# Side-chain replacements in a nanobody against a DUF559 domain-containing protein

The target is a DUF559 domain-containing protein. The site considered here is a largely helical surface, bordered by a strand and a loop, that combines nonpolar and charged side chains.

Target sequence: MAHSNINPKTRTRAQTLRRELTKAEQEMWDLLRDFRPRGARFRRETPIGPYIADFAWLSAKIIIEVDGHSHETNDGRRHDKQRDAWLRSQGFKVLRFDNDQVLDNSDYIFITLEAAISRFLKSEGATP

Starting nanobody (VHH) sequence: EVQLVESGGGLVQAGGSLRLSCVASGIITDDTPMAWYRQPPGNERDWVATIYRTLIGYADSVKGRFTVSRDNAKNTLYLQMNSLEPEDTATYYCWDILENIWGQGTLVTVSS

In silico complex, binder last:
């Protein structure tokens, strides 16, 4: 069987913190997919240079990051700050949301996504 | 290059009203998503309201009491705050979400 040694990976993914990140990431993915009929083309876990973005729409240069509680440590904040600066230097707009925002502030998340996606689609039609 | 300047804060009694203004130095339009946040003393910033075109969202704690609006001819975002409670005491910030530009804030103190 191709996955005879899956127990170690399964145990790792069962950790509570990773499950909470998966819930928030799943909620965000569901929201992003609702924009697909309007032309939004987000992909999950997208490689960009030395980093992997949680969600990216490469042609629009829009990155969505969903951060868990572990990203609020001093080391996590420094890494996120350095990563965001590099991504922005490459022309990306980085929208970063905490797990709690994604799970509890759905109107804020939806309105912010609506604005970013609509702004890009509008600029495509108005490009000189 | 856009700057945001909040005003209209002050001391008000519980049950009272205030209207906050946020004047932008550049042009804002209906296509400019704007938000109000507040930071209570000693706490993190909390989302209050967001406006983009006809889409408006409010935090549960302010629904029915606060109203966000904008006047594009004046490049101004407003927050009408009614039925104020001591828990509304905070520094209020406006935010241009996509440009990631924050104002300097205006302090609202609600006394019991």
């Amino acid at each position: 069987m191709a996955h005879s040694n899956i127990n170690p990976k399964t145990r790792t993914r069962a950790q509570t913190l990773r499950r909470e990140l998966t819930k928030a990431e799943q909620e965000m993915w569901d929201l992003l997919r609702d924009f697909r009929p309007r032309g939004a083309r987000f992909r999950r876990e997208t490689p960009i240079g030395p980093y992997i973005a949680d969600f990216a729409w490469l042609s629009a240069k829009i990155i969505i990051e969903v951060d868990g509680h572990s990203h609020e440590t001093n080391d996590g904040r420094r890494h996120d700050k350095q990563r965001d600066a590099w991504l922005r230097s490459q022309g990306f707009k980085v929208l970063r949301f905490d797990n709690d925002q994604v799970l509890d502030n759905s109107d804020y998340i939806f309105i912010t996504l609506e604005a970013a996606i609509s702004r890009f689609l509008k600029s495509e039609g108005a490009t000189p | 290059e856009v700057q945001l300047v909040e005003s209209g804060g002050g001391l008000v009694q519980a049950g009272g009203s205030l209207r906050l203004s946020c004047v932008a130095s550049g042009i804002i339009t209906d296509d400019t998503p704007m938000a109000w946040y507040r930071q209570p003393p000693g706490n993190e910033r909390d989302w209050v309201a967001t406006i983009y075109r006809t889409l408006i969202g409010y935090a549960d704690s302010v629904k029915g009491r606060f109203t966000v609006s904008r006047d594009n001819a004046k490049n101004t975002l407003y927050l009408q705050m009614n039925s104020l409670e001591p828990e509304d005491t905070a520094t209020y910030y406006c935010w241009d979400i996509l440009e990631n530009i924050w104002g300097q804030g205006t302090l609202v103190t609600v006394s019991s």

Residues are numbered sequentially along each chain, without an antibody numbering scheme. All structures and effects are computed, and none has experimental confirmation.

In the starting model, the binder's three complementarity-determining regions (CDRs) all meet the target, and its framework residue Trp47 rests against target Asn105 and Tyr108. Each variant carries one replacement and is compared with the baseline, the best design up to that point.

## Glu99 to Gln

Introducing Gln in place of Glu99 greatly decreases predicted affinity. In the baseline, this CDR3 glutamate forms a salt bridge with target Arg119, whereas the variant cannot be placed reliably on the target. Glutamine is similar in size but neutral, which suggests that the charge matters.

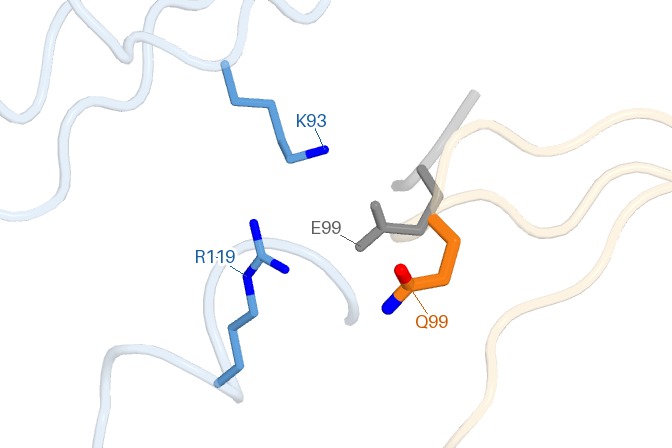
Glu99 to Gln, with the old side chain in gray, the new in orange, and target Lys93 and Arg119 in blue. Only one of the repeated predictions is pictured each time, with dashes for its possible hydrogen bonds; the discussion ignores those that don't recur across predictions.

## Pro33 to Ile

The computed affinity of the Pro33 to Ile variant comes out far behind the baseline. This CDR1 proline lies against target Ala115, and with isoleucine no dependable binding arrangement emerges. A larger, branched side chain may crowd the target helix.

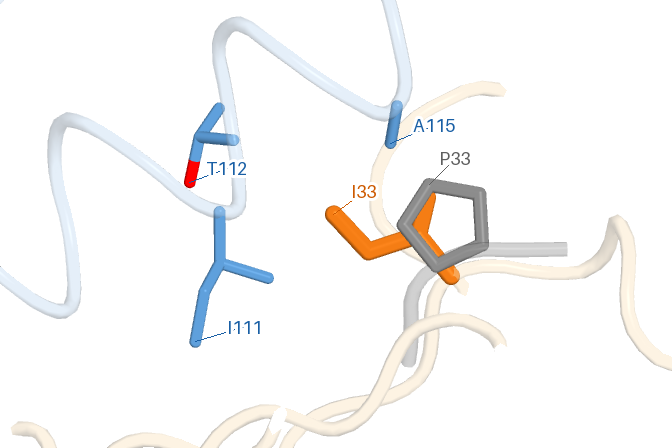
Pro33 to Ile beside target Ile111, Thr112 and Ala115.

## Leu55 to Lys

Following replacement of Leu55 with Lys, the target is expected to be bound far less well. The CDR2 leucine contacts target Ile111 and Glu114, while the variant's placement is uncertain. Lysine could in principle pair with the glutamate, but nonpolar cover for the isoleucine appears more valuable.

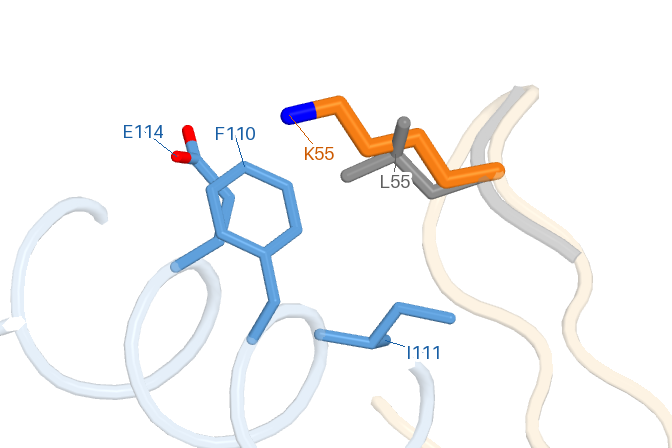
Leu55 to Lys, laid onto the earlier design's pose, with target Phe110, Ile111 and Glu114.

## Asp31 to Trp

With Asp31 changed to Trp, the nanobody is predicted to bind much more loosely. The replacement removes a CDR1 salt bridge to target Lys122 and leaves no well-defined complex. Lost charge, added bulk or both could be responsible.

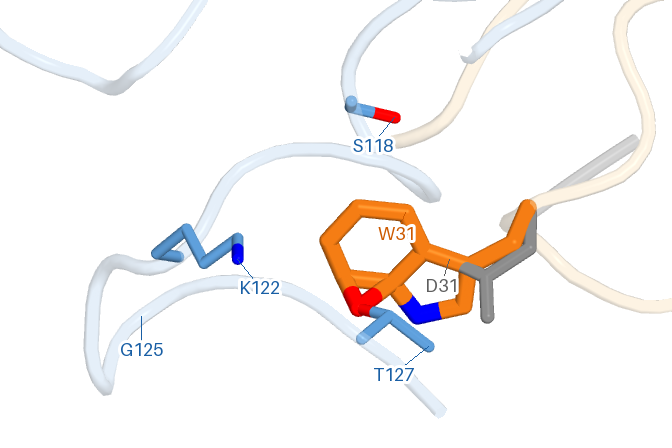
Asp31 to Trp beside target Ser118, Lys122, Gly125 and Thr127.

## Glu99 to Asp

The Glu99 to Asp variant is a stronger predicted binder and becomes the baseline. Both acids form a salt bridge with target Arg119, so the contacts alone do not explain the gain. Aspartate retains the charge that glutamine lacks, and its shorter side chain may give up less freedom on pairing.

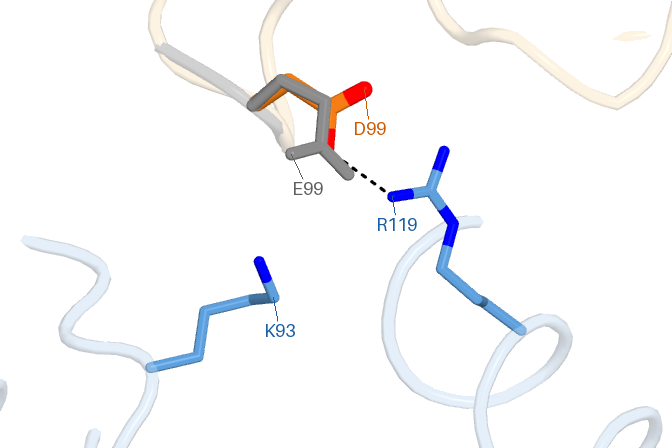
Glu99 to Asp beside target Lys93 and Arg119.

## Arg53 to Gly

Introducing Gly in place of Arg53 decreases modelled affinity. The CDR2 arginine sits near target Lys122, a potentially repulsive arrangement. Glycine makes no persistent contact, although binder Asp31 gains a backbone hydrogen bond to target Arg119. These contacts do not account for the decline; added loop flexibility may outweigh any relief of repulsion.

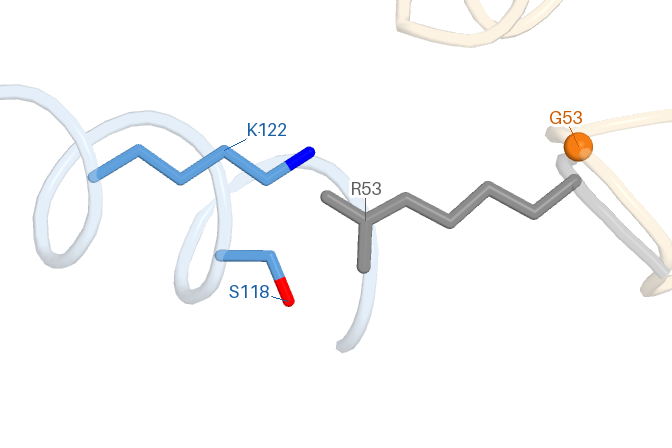
Arg53 to Gly beside target Ser118 and Lys122.

## Asn100 to Lys

The predicted affinity of the Asn100 to Lys variant comes out ahead, and the replacement is carried forward. Where the CDR3 asparagine has no stable contact, lysine hydrogen-bonds to the backbone of target Val94. Binder Ile97 also gains packing against target Tyr108 and Thr112. Together, these additions apparently outweigh the like charge of nearby target Arg88 and the loss of a backbone hydrogen bond between binder Leu98 and target Lys93.

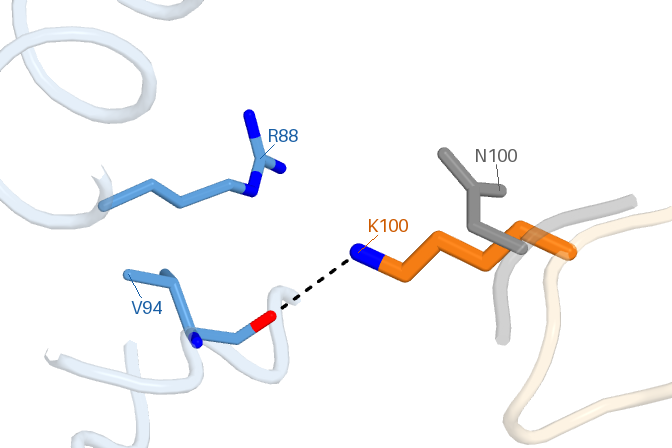
Asn100 to Lys beside target Arg88 and Val94.

## Tyr52 to Ile

After replacement of Tyr52 with Ile, binding is expected to be far poorer. This CDR2 tyrosine lies across target Ile111, Glu114 and Ala115, and the variant has no reliable orientation on the target. Isoleucine is hydrophobic but probably cannot reproduce the ring's broad, flat surface.

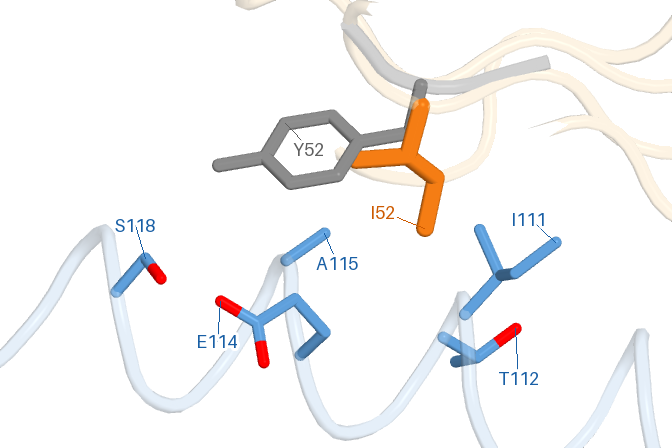
Tyr52 to Ile, laid onto the earlier design's pose, with target residues including Ile111, Glu114 and Ala115.

## Tyr58 to Asn

With Tyr58 changed to Asn, the nanobody is predicted to bind much like the baseline, which is retained. Either side chain at this CDR2 position only grazes target Asp107, consistent with a peripheral role. Binder Tyr37 gains packing against target Tyr108 without evident net benefit.

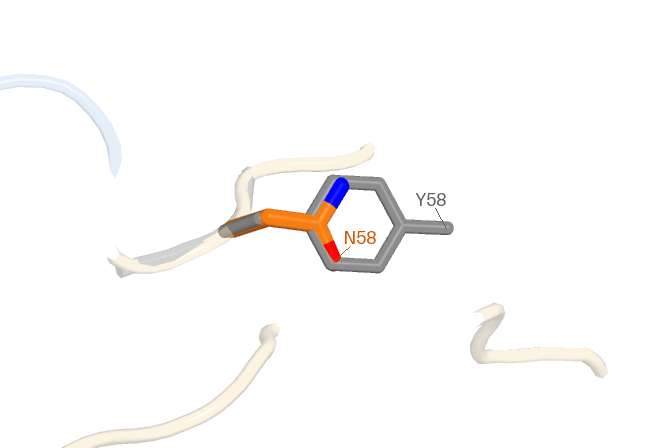
Tyr58 to Asn, with no target residue close enough to be drawn.

## Asp31 to Phe

The Asp31 to Phe variant is a weaker predicted binder than the baseline. The salt bridge to target Lys122 gives way to glancing contact with that lysine and target Arg119. Since both aromatic replacements fare poorly, this basic patch seems to favor an acidic partner over added nonpolar surface.

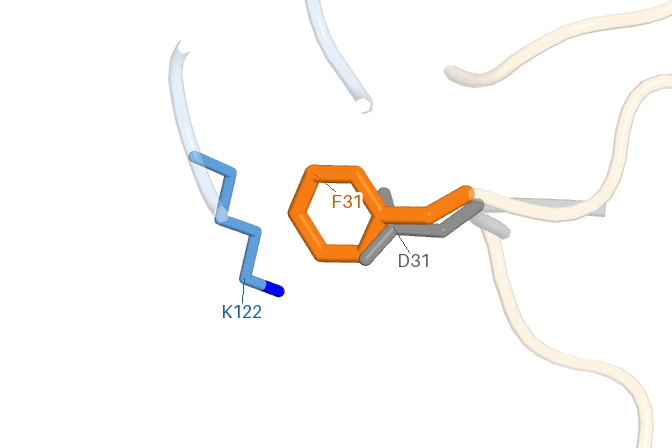
Asp31 to Phe beside target Lys122.

## Tyr52 to Met

Introducing Met in place of Tyr52 sharply decreases computed affinity. The ring covering target Ile111, Glu114 and Ala115 is removed, and again no trustworthy complex emerges. Neither a branched nor a flexible nonpolar chain substitutes for tyrosine, suggesting that shape matters beyond hydrophobicity.

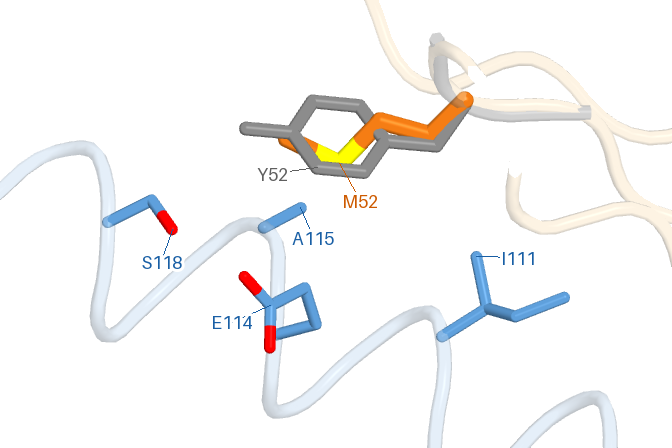
Tyr52 to Met, laid onto the earlier design's pose, with target Ile111, Glu114, Ala115 and Ser118.

## Thr50 to Ile

The modelled affinity of the Thr50 to Ile variant comes out ahead, making it the baseline. Threonine at this CDR2 position contacts target Ile111, whereas isoleucine also reaches target Tyr108. That tyrosine gains packing from binder Tyr37 and loses it from binder Ile97. A larger, nonpolar side chain that keeps threonine's branching plausibly fills this hydrophobic patch better.

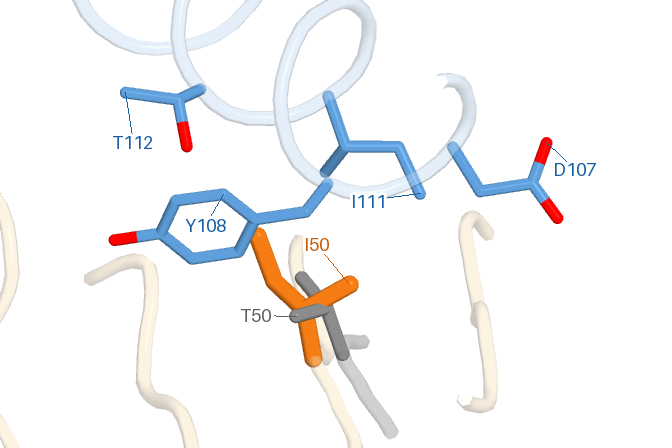
Thr50 to Ile beside target Asp107, Tyr108, Ile111 and Thr112.

## Thr32 to Asn

Following replacement of Thr32 with Asn, the target is expected to be bound about as well as before. The CDR1 threonine has no lasting contact, and asparagine merely brushes target Arg119, apparently too lightly to matter. Threonine is retained.

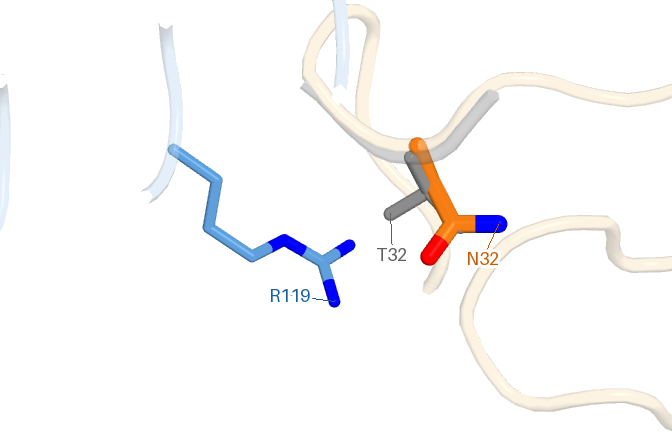
Thr32 to Asn beside target Arg119.

## Arg53 to Lys

With Arg53 changed to Lys, predicted binding is about as tight as that of the baseline, which stands. Arginine now makes marginal contact with target Ser118, and lysine has no consistent partner. Read alongside the glycine variant, this suggests that loop behavior or general charge matters more here than a specific contact.

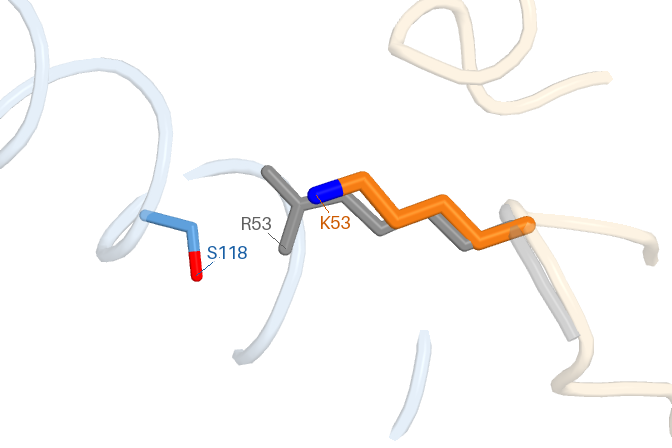
Arg53 to Lys beside target Ser118.

## Met34 to Leu

The Met34 to Leu variant is predicted to be a roughly equivalent binder and is not adopted. Neither CDR1 side chain steadily engages the target, so this conservative hydrophobic exchange probably leaves the binding surface intact.

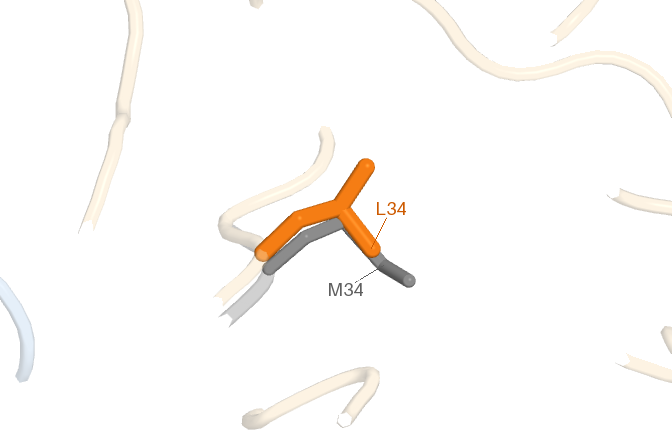
Met34 to Leu, with no target residue close enough to be drawn.

## Pro33 to Ala

Introducing Ala in place of Pro33 leaves computed affinity essentially unchanged, and proline stays. Packing against target Ala115 dwindles to a light touch. Because alanine is tolerated and isoleucine is not, compactness appears more important than the proline ring itself.

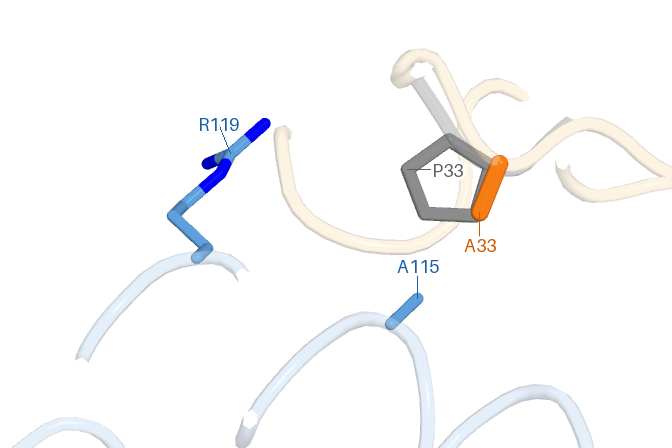
Pro33 to Ala beside target Ala115 and Arg119.

## Ile50 to Met

The predicted affinity of the Ile50 to Met variant falls far behind the baseline. Methionine still contacts target Tyr108 and Ile111, but binder Tyr37 loses both its hydrogen bond to target Gln101 and its packing against Tyr108. The longer, unbranched chain may disturb neighboring interactions while preserving its own.

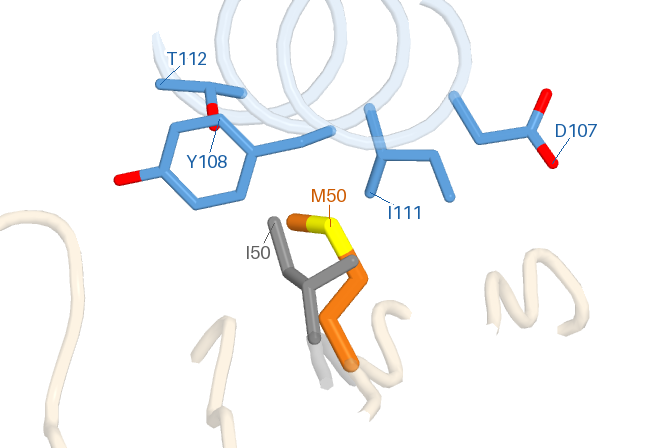
Ile50 to Met beside target Asp107, Tyr108, Ile111 and Thr112.

## Tyr58 to Asn in the Ile50 background

Following replacement of Tyr58 with Asn in this baseline, the target is expected to be bound less well. Tyrosine skims target Asp107, while asparagine now holds no steady contact, a difference that explains little by itself. The same replacement is neutral with Thr50 in the binder, so its effect may depend on the surrounding packing.

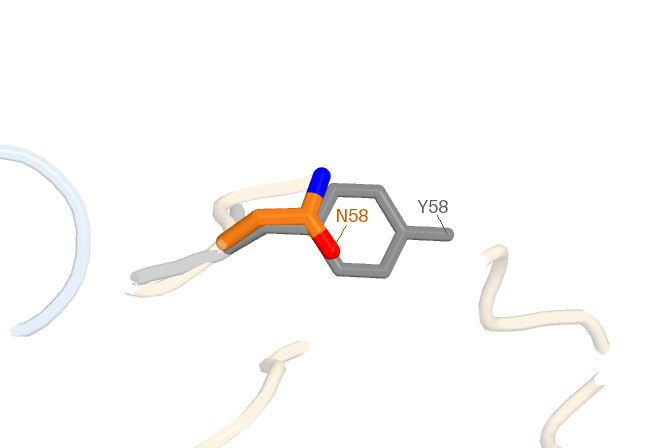
Tyr58 to Asn, with no target residue near enough to be shown.

## The resulting design

The best design combines Glu99 to Asp, Asn100 to Lys and Thr50 to Ile. It is predicted to bind far better than the starting nanobody, and its interface is modelled with confidence.

Final sequence: EVQLVESGGGLVQAGGSLRLSCVASGIITDDTPMAWYRQPPGNERDWVAIIYRTLIGYADSVKGRFTVSRDNAKNTLYLQMNSLEPEDTATYYCWDILDKIWGQGTLVTVSS

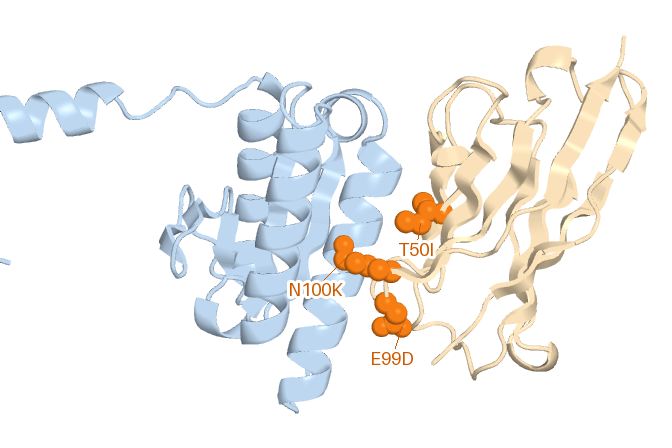
The final complex, with the target in pale blue, the binder in pale orange, and side chains that differ from the start as orange spheres.

## What the target favors in a binder

The predictions favor closely fitted nonpolar contact around target Tyr108, Ile111 and Ala115. On the binder, this means branched isoleucine at position 50, aromatic tyrosine at 52, leucine at 55 and a compact residue at 33. Framework Tyr37 and Trp47, with CDR3 Ile97 and Leu98, extend the modelled interface, although no variant replaces them.

Around this patch, the predictions favor acids at binder positions 31 and 99, opposite target Lys122 and Arg119, with aspartate preferred at 99. They also favor lysine at 100, which reaches the backbone of target Val94. Binder positions 32 and 34 tolerate the conservative replacements examined, and 53 accepts either arginine or lysine.

The models argue against removing either acid, adding bulk at 33, exchanging the ring at 52 for an aliphatic chain, and placing methionine at 50, glycine at 53 or lysine at 55. Once Ile50 is present, they also favor keeping Tyr58.